The starting design is an antibody Fv that sits against an acidic face of acyl carrier protein from Lactobacillaceae. Its heavy chain (HC) covers a helix and the loop after it, while its light chain (LC) meets the loop leading into that helix.

Target sequence: MADKNAIFDKVKEIVVDQSDVKAEDIKMDTNFKEELDLDSLDLFEIIDALEDEYDIEIDSDNDIATVQQLVDYVAGKVEE

Starting design: VH: EVTLKESGPALVKPTQTLTLTCTFSGFSLSTSGIGVGWIRQPPGKALEWLANIYWRNKKYRNPSLKNRLTISKDTSKNQVVLTMTNMDPVDTATYYCARLEVFYADVWGQGTMVTVSS VL: DIQMTQSPSSLSASVGDRVTITCLASEDIRKSLAWYQQKPGKAPKLLIYAADKLQSGVPSRFSGSGSGTDYTLTISSLQPEDFATYYCQQAAWGPLTFGGGTKVEIK

A model of the two together, with the target as the first chain:
Amino acid sequence: MADKNAIFDKVKEIVVDQSDVKAEDIKMDTNFKEELDLDSLDLFEIIDALEDEYDIEIDSDNDIATVQQLVDYVAGKVEE
Amino acid sequence: EVTLKESGPALVKPTQTLTLTCTFSGFSLSTSGIGVGWIRQPPGKALEWLANIYWRNKKYRNPSLKNRLTISKDTSKNQVVLTMTNMDPVDTATYYCARLEVFYADVWGQGTMVTVSS
Amino acid sequence: DIQMTQSPSSLSASVGDRVTITCLASEDIRKSLAWYQQKPGKAPKLLIYAADKLQSGVPSRFSGSGSGTDYTLTISSLQPEDFATYYCQQAAWGPLTFGGGTKVEIK
């Protein structure tokens, strides 16, 4: 079973490292576009960093909108 | 010298599944940010983006067509495959594959015309 | 989805003319915009990326400008080989979307 809290912490770290977003503004239900103002290039780079961190393949879609969705997706890939 | 070439059927009947293969050379899907995309153009009309795929299998599909589109790659063959289900006469178009630098199509294949009719 | 509105839809011009084509985005696209040229029966060719950066091998008479929602492609002195249809494309927000095109014809 993948540790979703650890994955969430890593997602926060990556988002903070790659943008002006503060860690306190990132919660599981946070929307990347609507609440953090992250565009397609921002998300592309965040996903690249997660693929590198976990040595996984993310076949993402336009459907990943929230932090929770990304965390759940990564957790599912890590358990495979 | 970067090249891409589309291959697949020229004629498809309504409801059938279209499978198109993009065979490329002069680059490989081995670097983050480099990908292959599919774009179509109905006769006399504007371009429409369909799907993109990148090195670590990151995929983007046009939401209006998402349930009909599958995109996959075979990096050992330098190929990308697009599958589109439930074809309809309105899907008649020239289908292009292109190399992407992130989201910009910097080299295009010649295109392949696909006609959907009974 | 981001709607890209190009104007004009077509224009007629003479060799040597300065040509300006505009692209209006329905939301701020942060200069994440490309311009493509397409000649009849041919695939599109990338001219400009990131709103104002010239793709390698593209003549310097082509230039891009703009920010926010308003973008412009300019051909400073139109040449015979520039008669084509031009498309803009935004890359800021999914899905990637194209403008309707601007056809540049010989007068």
């Amino acid at each position: 079973m993948a540790d979703k809290n650890a994955i969430f912490d890593k997602v926060k770290e990556i988002v903070v490292d790659q943008s002006d977003v503060k860690a306190e503004d990132i919660k599981m239900d946070t929307n990347f576009k609507e609440e953090l103002d992250l565009d397609s290039l921002d998300l592309f780079e965040i996903i690249d960093a997660l693929e590198d961190e976990y040595d996984i393949e993310i076949d993402s879609d336009n459907d990943i909108a929230t932090v929770q969705q990304l965390v759940d997706y990564v957790a599912g890939k890590v358990e495979e | 010298e970067v090249t891409l070439k589309e291959s697949g059927p020229a004629l498809v009947k309504p409801t059938q599944t279209l499978t198109l293969t993009c065979t490329f050379s002069g680059f490989s899907l081995s670097t983050s940010g480099i990908g292959v995309g599919w774009i179509r153009q109905p006769p006399g009309k504007a371009l429409e983006w369909l799907a993109n795929i990148y090195w670590r299998n990151k995929k983007y599909r046009n939401p209006s067509l998402k349930n009909r589109l599958t995109i996959s790659k075979d990096t050992s063959k330098n190929q990308v495959v697009l599958t589109m289900t439930n074809m309809d006469p309105v899907d008649t178009a020239t289908y292009y594959c292109a190399r992407l630098e992130v989201f910009y199509a910097d080299v295009w294949g010649q295109g392949t015309m696909v006609t959907v009719s009974s | 989805d981001i709607q890209m509105t190009q104007s004009p839809s077509s224009l007629s011009a003479s060799v040597g003319d300065r040509v300006t084509i505009t692209c209006l985005a329905s939301e701020d696209i942060r200069k994440s915009l490309a311009w493509y040229q397409q000649k009849p029966g041919k695939a599109p060719k990338l001219l400009i990326y990131a709103a104002d950066k010239l793709q390698s091998g593209v003549p310097s008479r082509f230039s891009g400008s703009g920010s926010g929602t308003d973008y412009t492609l300019t051909i400073s002195s139109l040449q015979p080989e520039d008669f084509a249809t031009y498309y803009c494309q935004q890359a800021a927000w999914g899905p990637l979307t194209f403008g309707g095109g601007t056809k540049v014809e010989i007068k």

Numbering is sequential along each chain. Binder residues carry HC or LC, and all others belong to the target.

HC Tyr54, HC Tyr60, HC Val102 and HC Phe103 gather around the target's Phe44. Nearby, HC Arg56, HC Lys58, HC Arg61 and LC Arg30 pair with aspartates, while LC CDR3 holds Ser40 through backbone hydrogen bonds.

Nothing here was measured: structures and outcomes alike are computed predictions. Each trial mutates the best design so far, called the reference, and only an improvement is carried forward.

## Trial 1: HC 56 and LC 92

How do HC Arg56 to Tyr and LC Ala92 to Gly affect the binder? The variant probably underperforms the reference. Tyrosine cannot replace the arginine's salt bridges to Asp52 and Asp55, and glycine may loosen the backbone that holds Ser40. The variant has no reliable placement, and either mutation could be responsible.

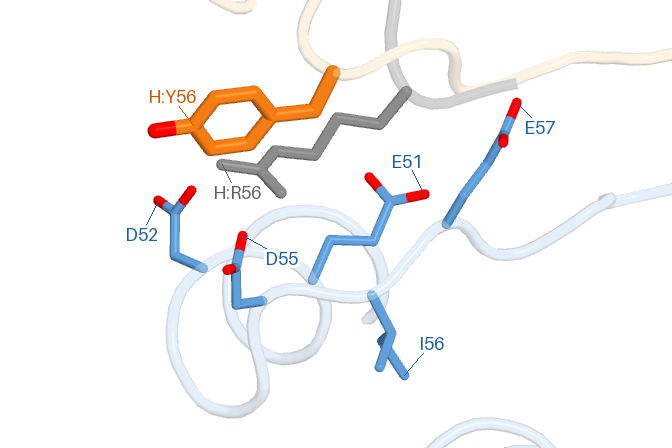
HC Arg56 to Tyr near Glu51, Asp52 and Asp55, with the old side chain gray, the new one orange and target residues blue. Here and below, any dashes link polar atoms that lie close in one sampled model; only those that persist from model to model count as bonds in the text.

## Trial 2: LC 30

Does LC Arg30 to Gln make the design bind more tightly or more loosely? More loosely, the prediction says. The arginine forms salt bridges with Asp37 and Asp39. The new contacts are uncertain, but losing a positive charge beside this acidic loop is a plausible cause.

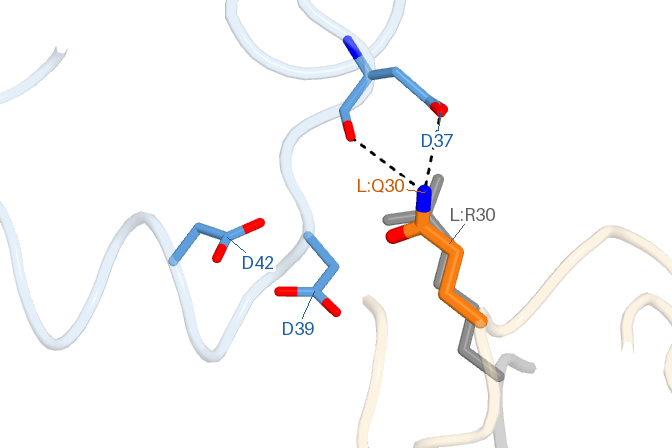
LC Arg30 to Gln beside Asp37, Asp39 and Asp42.

## Trial 3: LC 92

Is the LC Ala92 to Gln variant a stronger or weaker binder? Weaker, as modelled. The alanine bonds to Ser40 through its backbone, which glutamine could also do. With no dependable structure for the variant, the contacts leave this unexplained.

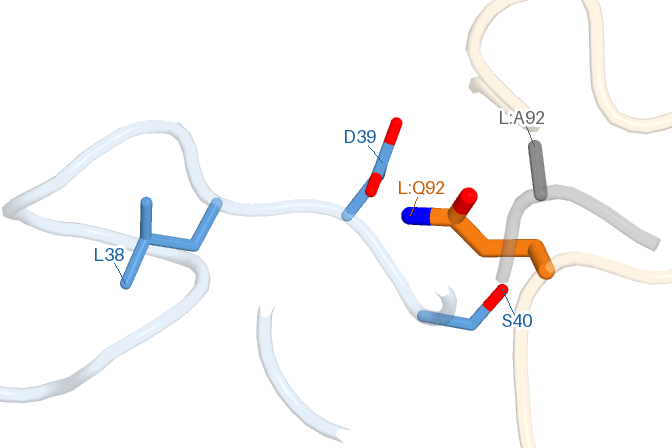
LC Ala92 to Gln beside Leu38, Asp39 and Ser40.

## Trial 4: LC 93

Which way does binding move with LC Trp93 to Arg? Sharply downward, in the prediction. The tryptophan lies against Lys33, Leu38 and Asp39. Where arginine would settle is unclear, but its charge seems a poor substitute for that broad ring, even on an acidic target.

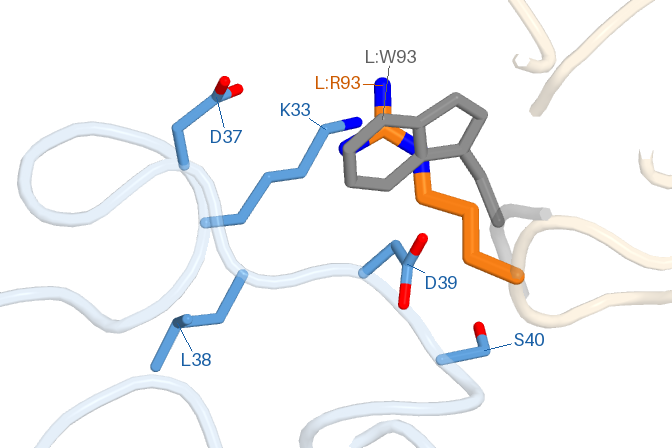
LC Trp93 to Arg, overlaid on the reference's position, near Lys33, Leu38 and Asp39.

## Trial 5: HC 61 and LC 93

Do HC Arg61 to Tyr and LC Trp93 to Met make a poorer binder or a better one? A far poorer one is predicted, with no trustworthy placement. The pair removes both a salt bridge to Asp61 and the ring against Leu38. The previous trial casts suspicion on the lost ring, though this one cannot separate them.

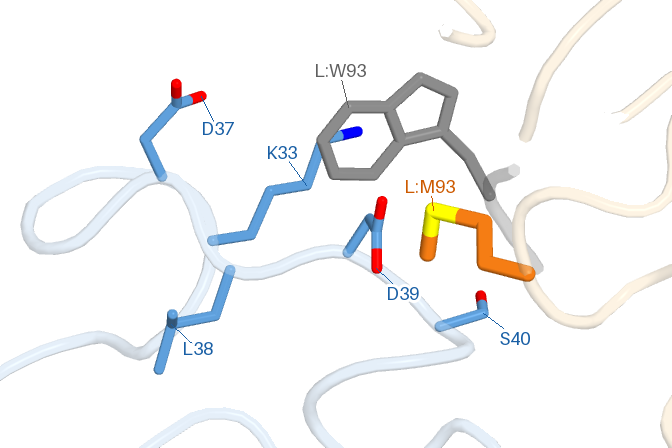
LC Trp93 to Met, overlaid on the reference's position, near Lys33, Leu38 and Asp39.

## Trial 6: HC 58

Is HC Lys58 to Arg worth making if the goal is tighter binding? Likely yes, as predicted binding improves. Like the lysine, arginine lies along Phe44 and Ile47, bonds to the Phe44 backbone and pairs with Asp48. It also reaches Glu51, and that added salt bridge may outweigh the backbone hydrogen bonds lost at Ile58 and Ser40. This variant becomes the reference.

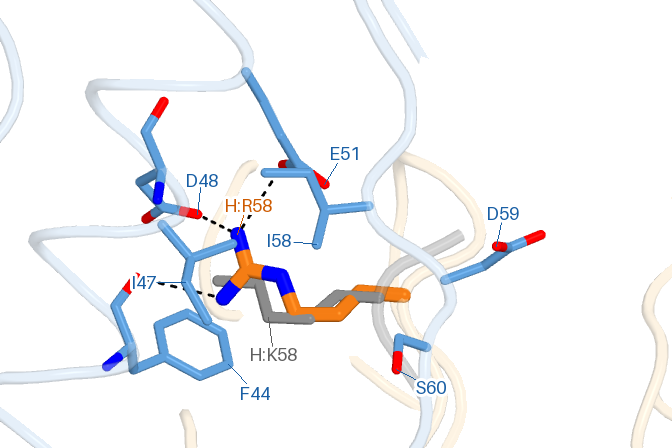
HC Lys58 to Arg among Phe44, Ile47, Asp48 and Glu51.

## Trial 7: HC 61

How does HC Arg61 to Tyr fare alone? It probably matches the reference. Tyrosine still touches Asp61 without the salt bridge, and hydrogen bonds appear elsewhere. The charge looks dispensable, which further implicates the tryptophan's loss in trial 5.

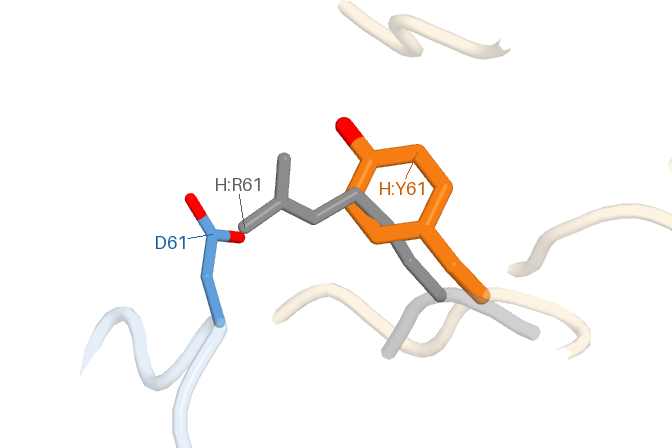
HC Arg61 to Tyr beside Asp61.

## Trial 8: HC 60 and LC 32

Do HC Tyr60 to Ser and LC Ser32 to His tighten or loosen binding? Neither; computed binding is about the same. HC Ser60 gives up the contact with Phe44, while LC His32 gains a hydrogen bond to Asp39 and rests against Leu41. These effects may cancel, or both may be small.

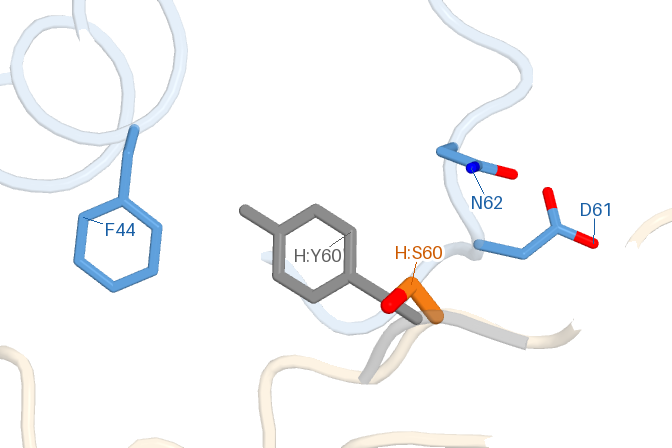
HC Tyr60 to Ser near Phe44, Asp61 and Asn62.

## Trial 9: HC 54 and HC 60

Is the binder stronger or weaker with HC Tyr54 to Phe and HC Tyr60 to Thr? Much weaker, by prediction. The phenylalanine still meets Phe44, but the threonine makes no lasting contact. HC Arg58 also loses its bonds to Glu51 and the Phe44 backbone, so despite some new contacts, the pair may disturb the fit along the helix.

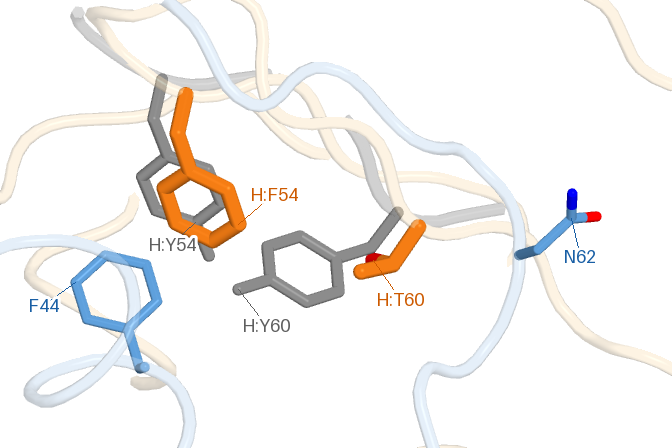
HC Tyr54 to Phe and HC Tyr60 to Thr, with Phe44 and Asn62.

## Trial 10: HC 60 and LC 92

In which direction do HC Tyr60 to Ile and LC Ala92 to Arg shift binding? Modelled binding falls steeply. The arginine keeps the backbone bonds to Ser40 and adds a salt bridge to Asp37. However, the isoleucine touches Asn62 instead of Phe44, and HC Ser32 loses its hydrogen bond to Asp48. Gains at the edge apparently fail to offset losses at the centre.

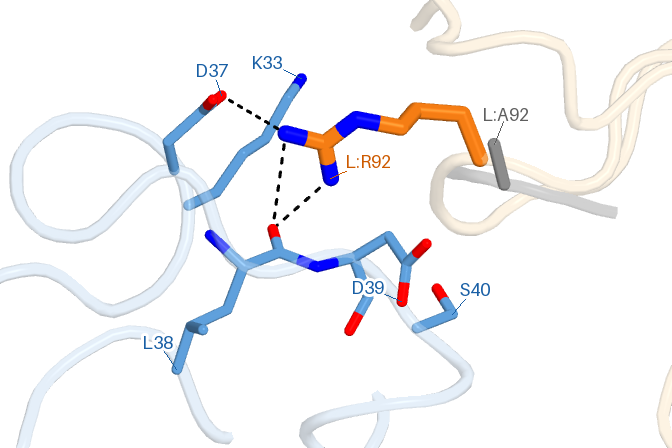
LC Ala92 to Arg near Asp37, Leu38, Asp39 and Ser40.

## Trial 11: HC 32 and LC 30

Do HC Ser32 to Ile and LC Arg30 to Asn give a better or poorer binder? It is expected to be far poorer. Isoleucine lacks the hydroxyl for bonding to Asp48, and asparagine cannot form a salt bridge with Asp37. Both losses could matter, though the variant's geometry is unresolved.

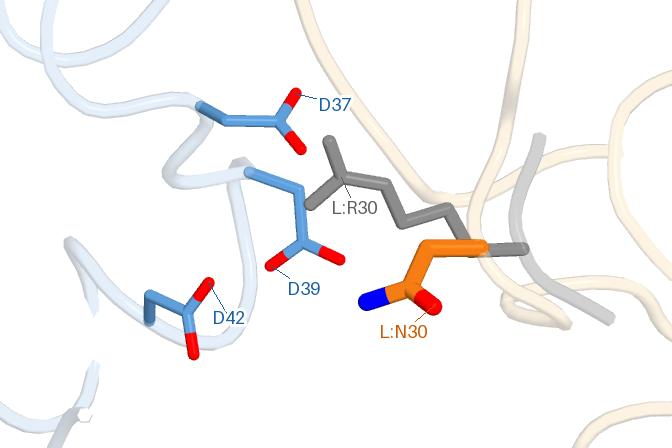
LC Arg30 to Asn beside Asp37, Asp39 and Asp42.

## Trial 12: HC 54 and HC 56

Is HC Tyr54 to Phe with HC Arg56 to Glu worth synthesizing? No, it is predicted to bind far worse. No reliable arrangement emerges, but glutamate would plausibly repel Asp52 and Asp55, the arginine's former partners. Losing the tyrosine's hydroxyl may also contribute.

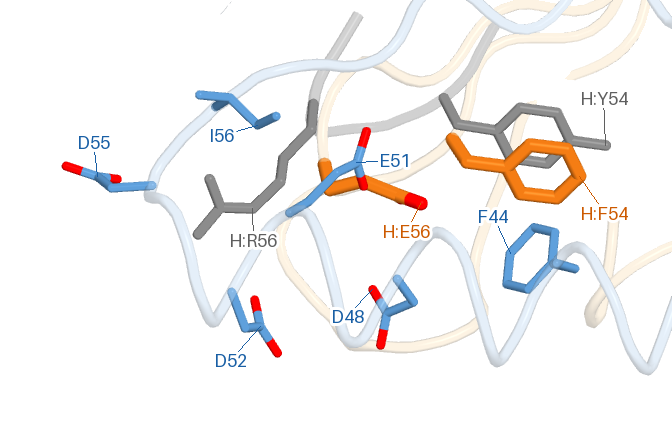
HC Tyr54 to Phe and HC Arg56 to Glu, with Phe44, Glu51, Asp52 and Asp55.

## Trial 13: HC 58 and LC 30

What do HC Arg58 to Glu and LC Arg30 to Gly do to the design? It probably falls far behind the reference. An acid replaces the partner of Asp48 and Glu51, and the side chain that held Asp37 disappears. The new contacts are uncertain, but the charge match likely suffers on both chains.

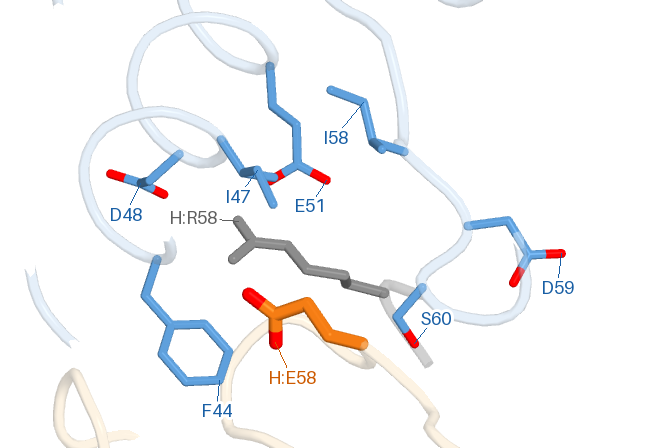
HC Arg58 to Glu among Phe44, Ile47, Asp48 and Glu51.

## Trial 14: HC 55 and HC 61

With HC Trp55 to Arg and HC Arg61 to Ser, is binding tighter or looser? Tighter, as computed. The tryptophan had no consistent contact, whereas HC Arg55 forms salt bridges with Asp48 and Asp52. HC Ser61 trades the Asp61 salt bridge for a backbone hydrogen bond to Asn62. Positive charge may be more useful facing the helix, although neither mutation is tested alone. Both enter the reference.

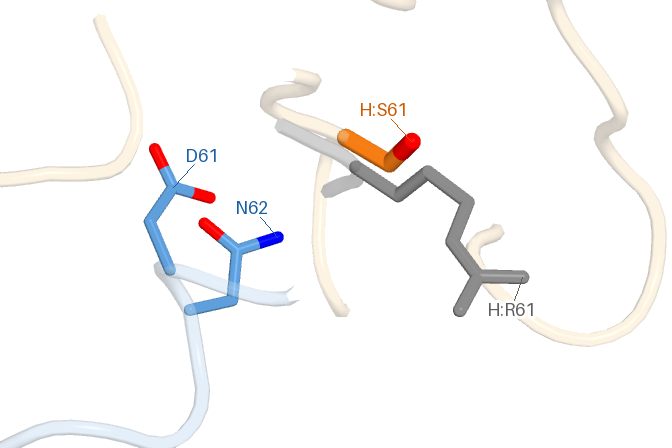
HC Arg61 to Ser beside Asp61 and Asn62.

## Trial 15: HC 54 and LC 92

Do HC Tyr54 to Met and LC Ala92 to Asn make a stronger or weaker binder? A much weaker one, in the prediction. Methionine still touches Phe44 and asparagine keeps the backbone bonds to Ser40, though LC Gly94 loses its own. These modest contact changes do not explain so large a drop.

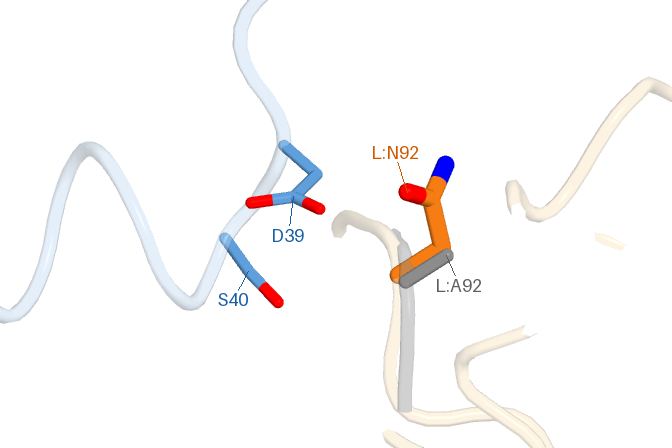
LC Ala92 to Asn beside Asp39 and Ser40.

## Trial 16: LC 53 and LC 94

Which way does binding go with LC Lys53 to Asn and LC Gly94 to Leu? Upward: predicted binding improves. Leucine keeps the backbone hydrogen bond to Ser40 and also nestles against that residue, while HC Phe103 gains contact with Leu41. LC position 53 has no persistent target contact before or after, so added packing is the likelier, though unproven, explanation. Both mutations are carried forward.

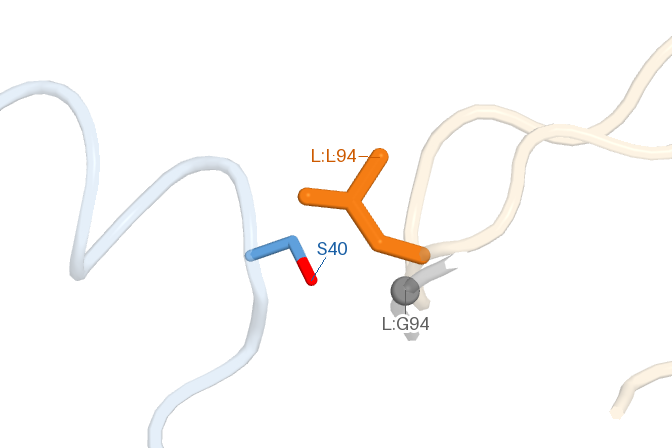
LC Gly94 to Leu beside Ser40.

## Trial 17: HC 54

Does HC Tyr54 to Arg leave the binder poorer or better? Far poorer, as modelled. Arginine still touches Phe44, but HC Arg56 loses a hydrogen bond to the Ile56 backbone and LC Arg30 loses a salt bridge to Asp42. Variants with Phe or Met here also fare badly, albeit alongside other mutations, suggesting that tyrosine's ring and hydroxyl may both matter.

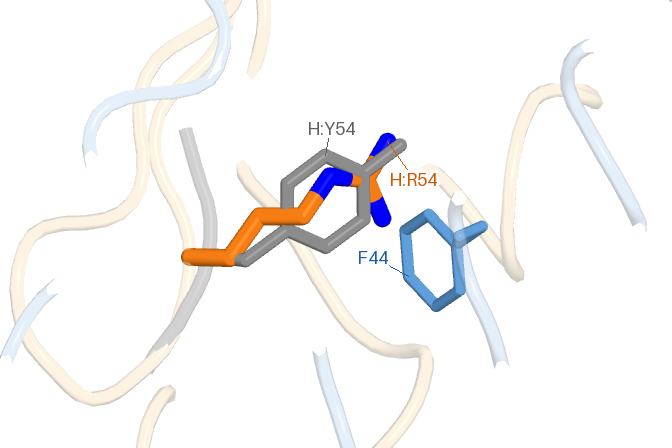
HC Tyr54 to Arg beside Phe44.

## The resulting design

The best design comes from trial 16 and carries HC Trp55 to Arg, HC Lys58 to Arg, HC Arg61 to Ser, LC Lys53 to Asn and LC Gly94 to Leu. It is predicted to bind far better than the start, with a confidently modelled interface.

Final design: VH: EVTLKESGPALVKPTQTLTLTCTFSGFSLSTSGIGVGWIRQPPGKALEWLANIYRRNRKYSNPSLKNRLTISKDTSKNQVVLTMTNMDPVDTATYYCARLEVFYADVWGQGTMVTVSS VL: DIQMTQSPSSLSASVGDRVTITCLASEDIRKSLAWYQQKPGKAPKLLIYAADNLQSGVPSRFSGSGSGTDYTLTISSLQPEDFATYYCQQAAWLPLTFGGGTKVEIK

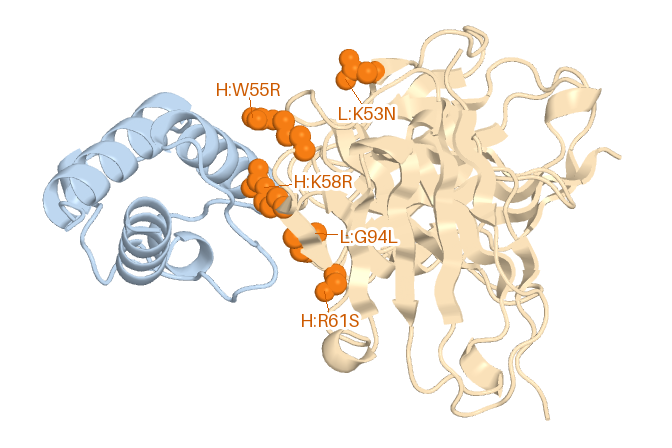
The whole final complex, with the target pale blue, the binder pale orange and side chains that differ from the start as orange spheres.

## What this target wants

The predictions favor a hydrophobic centre bordered by well-placed positive charge. HC Tyr54, HC Tyr60, HC Val102 and HC Phe103 surround Phe44. Arginines at HC 55, 56 and 58 engage the acidic stretch from Asp48 to Asp55, and LC Arg30 serves the loop around Asp37. Near Ser40, the favored combination is a small alanine at LC 92, a broad tryptophan at LC 93 and probably leucine at LC 94. HC 61 can do without its charge.

The predictions argue against replacing HC Tyr54, LC Ala92 or LC Trp93, and against removing or reversing the charge at HC 56, HC 58 or LC 30, though the evidence for those heavy-chain charges comes from paired mutations. HC Tyr60 is safer kept, since only one variant lacking it holds level. Arginine is no general remedy on this acidic surface: it is favored where it reaches a carboxylate and leaves the aromatic contacts intact.